Client: The target is the multifunctional acyl-CoA thioesterase I, protease I and lysophospholipase L1 from Pseudomonadota.

Its sequence is: MFFLAMLAASASAYSAPKTVLVVGDSLSAEYGITRGTGWVALLEQKLKREKIPARIVNASVSGETTIGGRTRLPALLEQHKPDIVVLELGANDGLRGLPVASAEGNLRAMVSMAQQKNAKVMLVGMRMPPNYGRAYTESFFNMFKKVSLDTKSPLVPFMLEGVADKPALFQQDRLHPLAAAHPIILNNIWPQFAPLVKK

The starting design is an 88-residue minibinder: MSPAQRRFERNMRLVLRMLRDMRRRNRAGRFIPRSDFRAAAKVLVLLDEALLAAGKPDPRDRRRLRRANQDLDDLIAADFALRAAAAQ

Here is the predicted structure of the unmutated complex.
């Protein structure tokens, strides 16, 4: 019952991996694409390849709104005790034409809940299609930046940058990306995500 | 049944009727006005807020609300697909 047990514990170079909780919508839930081909799965593969110790919990739900995410988040934080929370919500609020101020309030509440649990939060921004009108589209896009600045949370400005202008990267509905788009989506996310998981 | 639960049930019946009417319209090859999506979405928000306020919401009500939200998402996608096909 000596230092040999302590040496075995101290020789553990395998620190506990950071837990990353992804709370997103259909874009993170692999809607209409082969399982394992979505950006969250690709992120997990990249972390393993680069030997970055992290555990990904994907709690994304197709069709999820900011109020729906807000309702679920307390239980998810308690259950998983994440170090990092990725919020990829708001697109369904926008597609439904819900008030931007309401979506903003829900995002702020979710960031506050996570930060109170000592989690770092990354926001994933989105733009609405131009046919939603300029005032709404600009207000919706700017909502993510306002929340990011006020809460000091990193922001991916536009998840679909380099995808949104390529119809061939979308499913028949012209809303949901094909599997082929998800490497581009991961590349949009990685620059803001990497510093959080590396420290 | 509490007044809050009566209100929840009334709003659930309302949104299910809205979704059914929108689905019928889509199956008939007609576009769904964005104001209809917004109206249904506002009822779904009231349902979400009721569950948030409840503390220990009935799991059956959580499942019903999740299904209704998914149904609206599916209708939005179907409407976008219909509009895309009509444009070309």
């Amino acid at each position: 019952m000596f230092f040999l047990a302590m040496l075995a514990a101290s020789a553990s170079a395998y620190s506990a991996p950071k837990t990353v909780l992804v709370v997103g919508d259909s874009l993170s839930a692999e809607y209409g694409i082969t399982r394992g081909t979505g950006w969250v799965a690709l992120l997990e593969q990249k972390l393993k390849r680069e030997k970055i110790p992290a555990r990904i919990v994907n709690a994304s739900v197709s069709g999820e709104t900011t109020i729906g995410g807000r309702t679920r988040l307390p239980a998810l934080l308690e259950q998983h005790k994440p170090d990092i929370v990725v919020l990829e919500l708001g697109a369904n609020d926008g597609l439904r034409g819900l008030p931007v101020a309401s979506a903003e309030g829900n995002l702020r509440a979710m960031v506050s809940m996570a930060q109170q649990k000592n989690a770092k939060v990354m926001l994933v921004g989105m733009r609405m299609p131009p046919n939603y009108g300029r005032a709404y589209t600009e207000s919706f896009f700017n909502m993510f930046k306002k929340v990011s600045l006020d809460t000091k949370s990193p922001l991916v400005p536009f998840m679909l940058e380099g995808v949104a202008d390529k119809p061939a990267l979308f499913q028949q509905d012209r809303l949901h990306p094909l599997a082929a788009a998800h490497p581009i989506i991961l590349n949009n996310i990685w620059p803001q995500f990497a510093p959080l998981v590396k420290k | 049944m509490s007044p809050a639960q009566r209100r929840f049930e009334r709003n659930m019946r309302l949104v299910l009727r809205m979704l059914r009417d929108m689905r019928r319209r889509n199956r008939a090859g007609r576009f769904i006005p964005r104001s209809d999506f917004r109206a249904a979405a506002k009822v779904l928000v009231l349902l979400d807020e009721a569950l948030l306020a409840a503390g220990k919401p009935d799991p059956r009500d959580r499942r019903r609300l999740r299904r209704a939200n998914q149904d609206l998402d599916d209708l939005i996608a179907a409407d976008f697909a219909l509009r895309a096909a009509a444009a070309q």

How does it sit on the target?

Consultant: Every structure and binding effect here is a prediction, with no measurement behind it. The binder uses two helices. On helix 2, A41 and V45 lie against the target's L98, while D48 and E49 meet its I67. On helix 3, N69 and L72 engage the target's R96, D73 rests against its G63, I76 and F80 cover its L95, and A77 and A81 touch its D173. Each trial makes a substitution in the best design so far, which we call the template.

Client: Weaker or stronger: the binder with L52P?

Consultant: Weaker, by prediction. The leucine, in helix 2, lies against the target's R70, whereas proline touches T71 instead. Proline has a shorter reach and lacks the backbone NH that a helix uses for hydrogen bonding, so both the lost contact and local strain may contribute. The starting design stays the template.

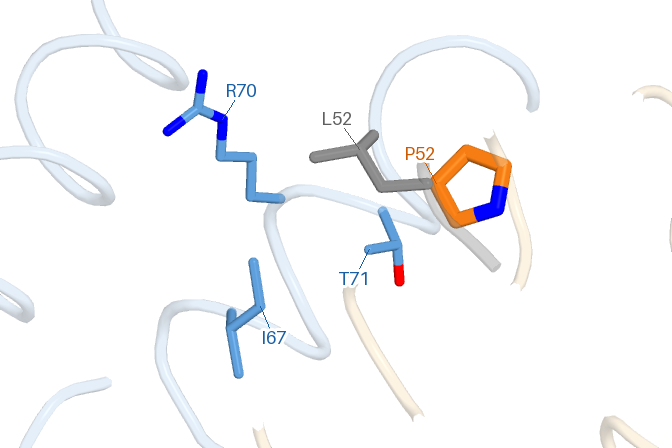
L52P near the target's I67, R70 and T71, with the old side chain in gray, the new one in orange and target residues in blue. These views use one predicted model apiece and draw its polar contacts as dashes; some don't hold up in repeat predictions, and the text doesn't count them.

Client: Suppose someone swaps in A41G. Would that be an upgrade for binding?

Consultant: Yes, a large predicted upgrade. The alanine on helix 2 presses against the target's R96 and L98, while glycine only grazes them. Glycine usually costs a helix some stability, so the gain suggests that space is tight enough here for even a methyl group to interfere. A41G joins the template.

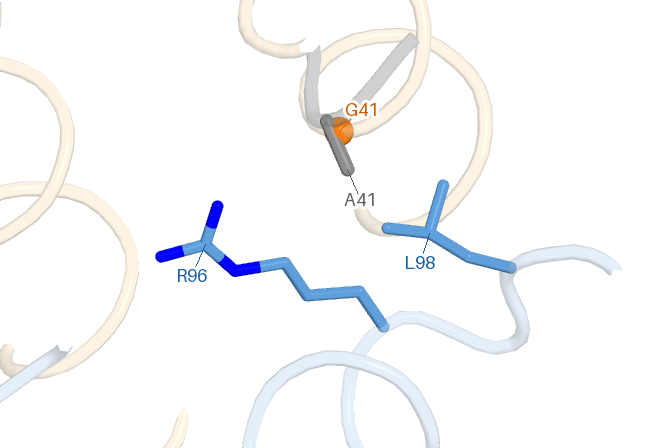
A41G beside the target's R96 and L98.

Client: Does I76P render the binder less effective at binding the target?

Consultant: Yes, far less effective in the prediction. I76 makes a hydrophobic contact with the target's L95. The proline variant cannot be placed reliably on the target, so its contacts are unknown. It probably both gives up that nonpolar fit and distorts helix 3. The template keeps isoleucine.

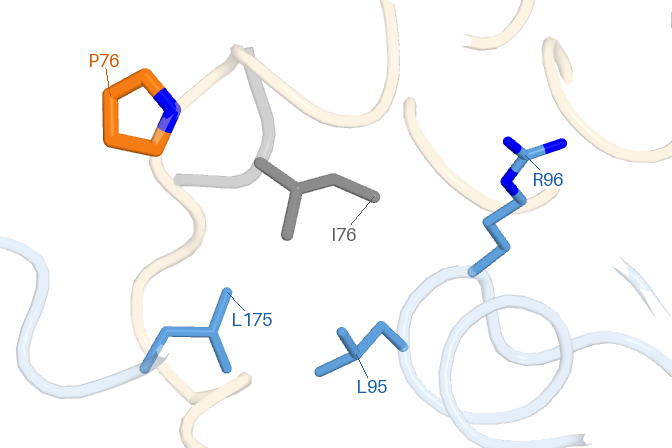
I76P laid onto the template's pose, with the target's L95, R96 and L175.

Client: Weaker or stronger: the binder with G41W?

Consultant: Much weaker, as modelled. Where glycine hardly meets the target, tryptophan bears on its I67, R96 and L98, and the binder shifts. The binder's R34 finds new partners, but its R38, V45 and D48 lose the target's G97, L98 and I67, respectively. The large ring seems to lever helix 2 out of place, and glycine stays.

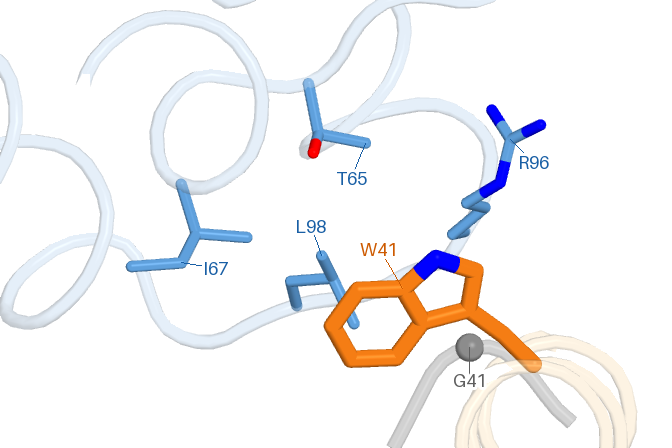
G41W among the target's T65, I67, R96 and L98.

Client: Suppose D73E goes in. Is that an upgrade?

Consultant: Yes, a computed upgrade. In the template, this helix 3 aspartate hydrogen-bonds to the backbone of the target's G63 and forms a salt bridge with its R96. Glutamate gives up the salt bridge, keeps the G63 bond and adds hydrogen bonds to the target's S26 and H176. The extra methylene may let the same charge settle into a more suitable polar spot. D73E is carried forward with A41G.

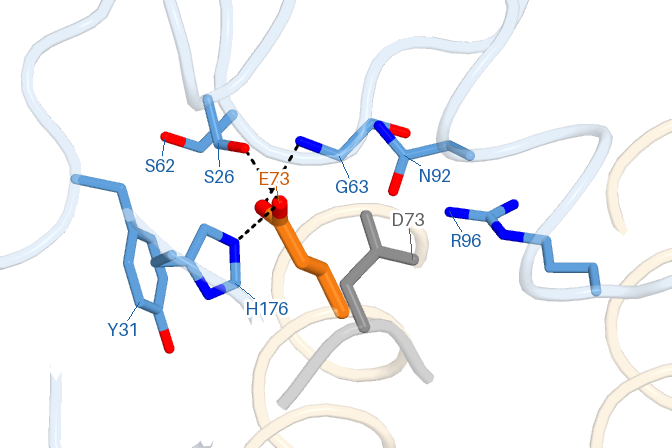
D73E with the target's S26, G63, R96 and H176 and their neighbors.

Client: Does D48I make the binder less effective?

Consultant: Yes, it is expected to bind far less effectively. The aspartate on helix 2 touches the target's I67, and isoleucine extends that contact to G68 and T71. Elsewhere, however, the binder's V45 loses the target's L98, its E49 loses I67, and its L52 trades R70 for T71. Pairing two isoleucines sounds attractive, but this one apparently upsets the fit along the helix. The template retains D48.

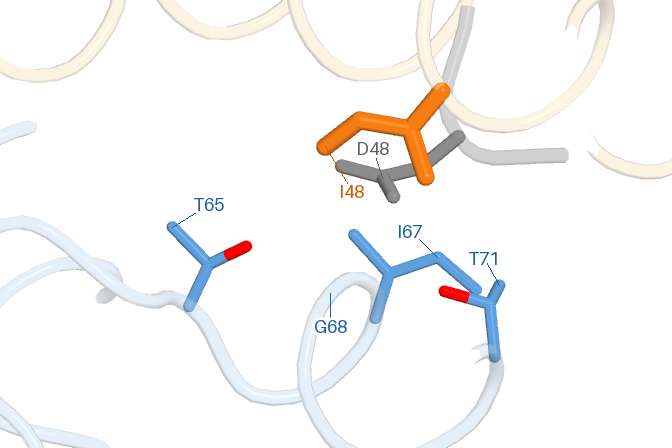
D48I next to the target's T65, I67, G68 and T71.

Client: Weaker or stronger with G41Y?

Consultant: Predicted to be much weaker. Tyrosine fills the space glycine leaves, touching the target's I67, R96 and L98 and hydrogen-bonding to its T65. Some contacts appear elsewhere too, but as with tryptophan, the binder's R38 comes off the target's G97 and its V45 off L98. Alanine, tryptophan and tyrosine all trail glycine, which suggests that close approach matters more here than added contacts. G41 remains.

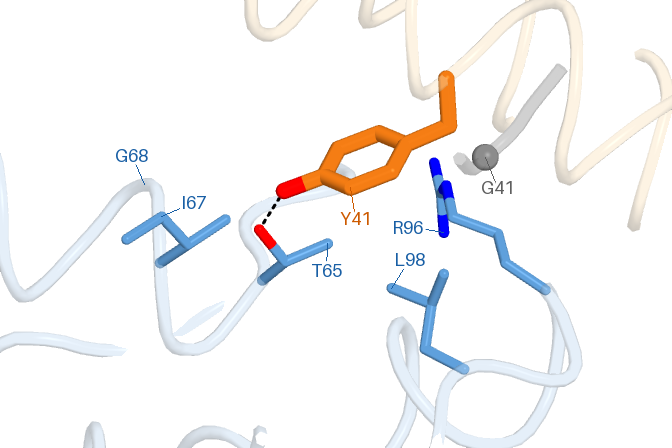
G41Y among the target's T65, I67, G68, R96 and L98.

Client: Suppose someone swaps in R66L. Would binding get an upgrade?

Consultant: No, the prediction is more of a wash. This helix 3 arginine touches the target's V61 but also sits near its positively charged R72. Leucine removes that like-charge pairing, yet only brushes the target's V61 and E64. Less repulsion and less contact may cancel, and the template is unchanged.

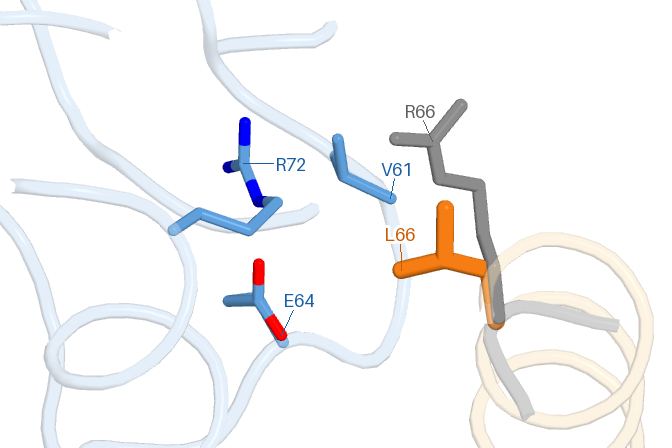
R66L near the target's V61, E64 and R72.

Client: Does A81Q render the binder less effective?

Consultant: No; about equally effective, as computed. Alanine, late in helix 3, rests against the target's D173. Glutamine keeps that contact and adds a hydrogen bond to the neighboring Q172. Such a bond replaces bonds to water and restrains a flexible side chain, which could leave little net gain. A81 stays.

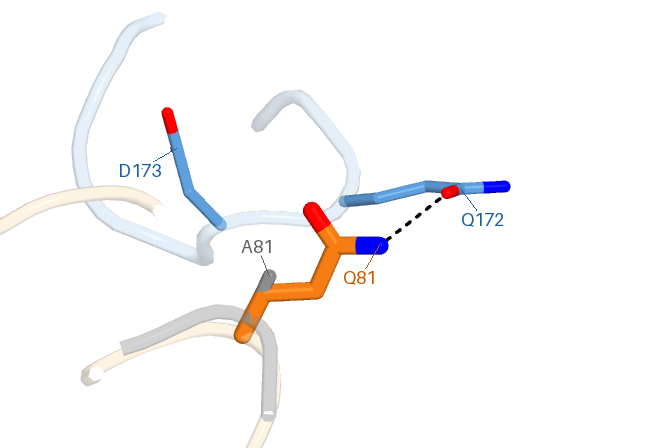
A81Q beside the target's Q172 and D173.

Client: Weaker or stronger: the binder with A77S?

Consultant: Neither, by prediction. This helix 3 alanine also meets the target's D173, and serine adds a hydrogen bond to it. The small hydroxyl seems to fit, but may only repay the cost of shedding its water. The template keeps alanine.

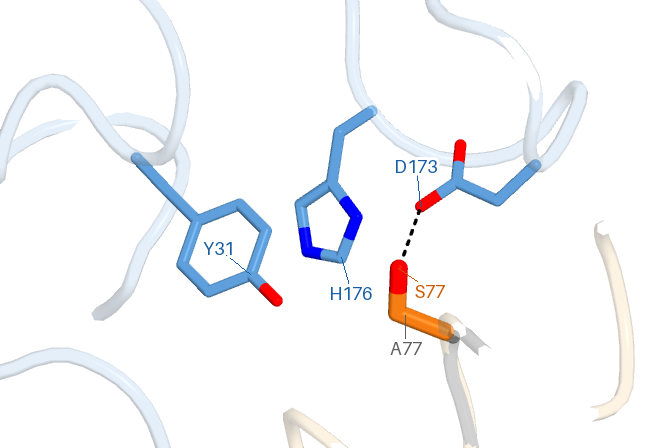
A77S with the target's Y31, D173 and H176.

Client: Say A84Y goes in. Would that be an upgrade?

Consultant: No, modelled binding is about the same. Near the end of helix 3, alanine and tyrosine both lie against the target's R174. An aromatic ring can pair favorably with arginine, but this one gains no new partner and appears merely to be tolerated. The substitution is not carried forward.

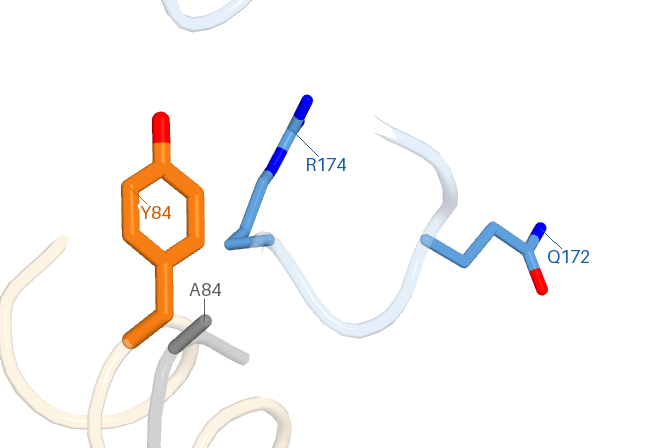
A84Y near the target's Q172 and R174.

Client: Does L72Y leave the binder less effective at binding?

Consultant: Yes, far less effective, the prediction says. Both side chains contact the target's R96 from helix 3, so that contact alone does not explain it. Over on helix 2, the binder's R34 loses the target's Y132 and a hydrogen bond to the N131 backbone, and its R38 loses G97. New contacts from the binder's L44, V45 and A77 evidently do not compensate. The longer, rigid ring may change how both helices sit, and L72 stays.

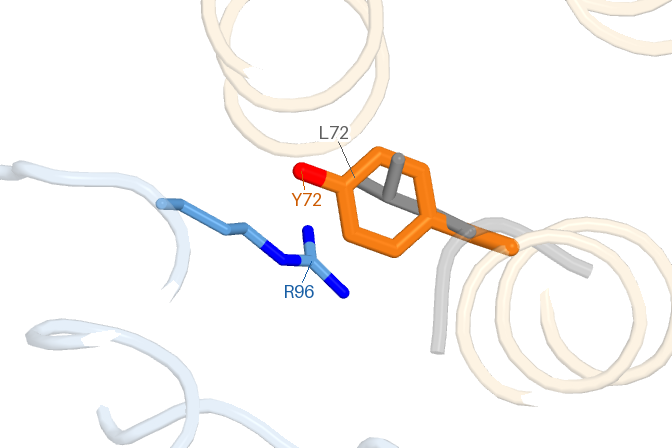
L72Y against the target's R96.

Client: Weaker or stronger with E73S?

Consultant: Neither, as predicted binding hardly moves. Serine loses glutamate's hydrogen bonds to the target's S26, H176 and G63 backbone, and bonds to its N92 instead. Glutamate's network is therefore apparently replaceable, and length alone cannot explain its advantage over aspartate. Perhaps aspartate holds its charge in an awkward place, which both a longer acid and a small neutral residue avoid. The template keeps E73.

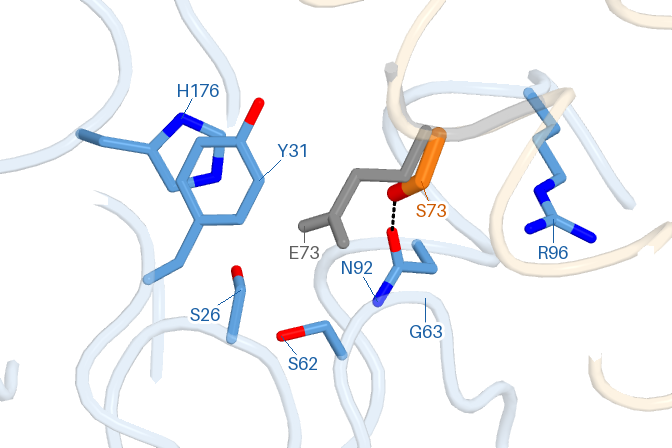
E73S with the target's S26, G63, N92 and H176 and their neighbors.

Client: Suppose someone swaps in Q88R. Is that an upgrade?

Consultant: No, a computed wash. The binder's last residue lies beyond helix 3 and only skims the target's R174. Arginine brings a like charge near it, but a loose chain end can probably adjust at little cost. Q88 remains.

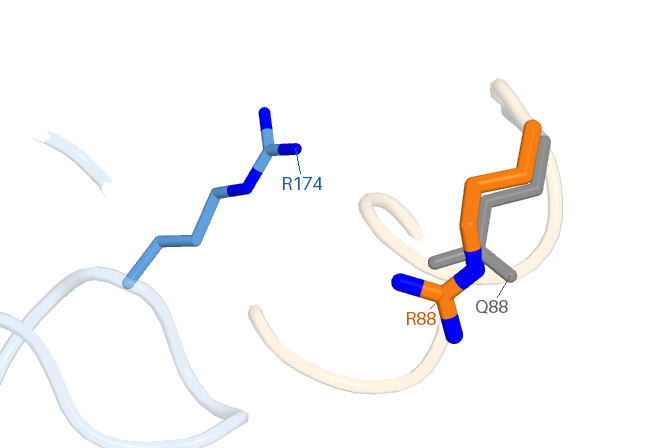
Q88R near the target's R174.

Client: Does Q70R render the binder less effective?

Consultant: No; it is expected to bind about equally well. The glutamine on helix 3 touches the target's S62, and arginine also reaches its Y31. The added contact may be too small a reward for holding a long side chain still. The template keeps Q70.

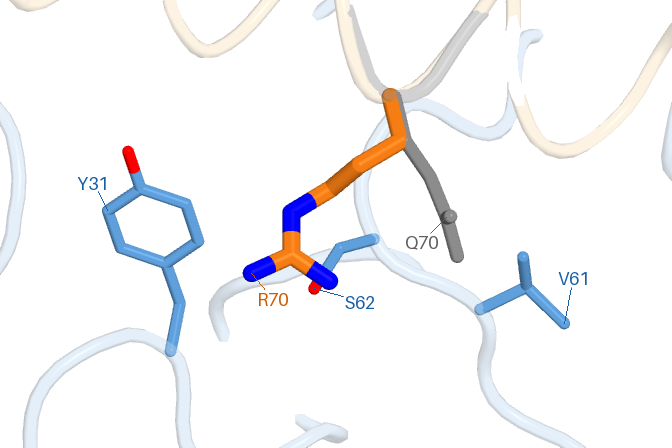
Q70R beside the target's Y31, V61 and S62.

Client: Which design comes out best overall?

Consultant: The one carrying A41G and D73E. It is predicted to bind far better than the start, and its interface is modelled with confidence.

Its sequence is: MSPAQRRFERNMRLVLRMLRDMRRRNRAGRFIPRSDFRAAGKVLVLLDEALLAAGKPDPRDRRRLRRANQDLEDLIAADFALRAAAAQ

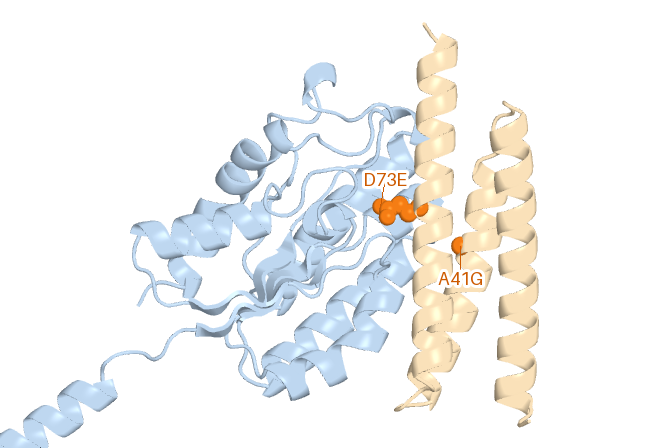
The whole final complex, with the target in pale blue, the binder in pale orange and the A41G and D73E positions as orange spheres.

Client: So what does this target want from a binder?

Consultant: The predictions favor two closely seated helices. On helix 2, they favor glycine at position 41, opposite the target's R96 and L98. Around it, the binder's R34, R38, V45, D48 and L52 meet the target's Y132, G97, L98, I67 and R70, respectively. On helix 3, they favor aliphatic side chains at 72 and 76, against the target's R96 and L95, and a hydrogen-bonding residue at 73, where glutamate beats aspartate and serine does about as well as glutamate. The binder's N69, D74 and F80 also make contact, though no trial tests them.

Binder positions 66, 70, 77, 81, 84 and 88 accept the substitutions tried with little predicted change. The predictions argue against proline at 52 or 76, bulky rings at 41, tyrosine at 72 and isoleucine at 48. They favor preserving the fit along both helices over adding a local contact that disturbs it.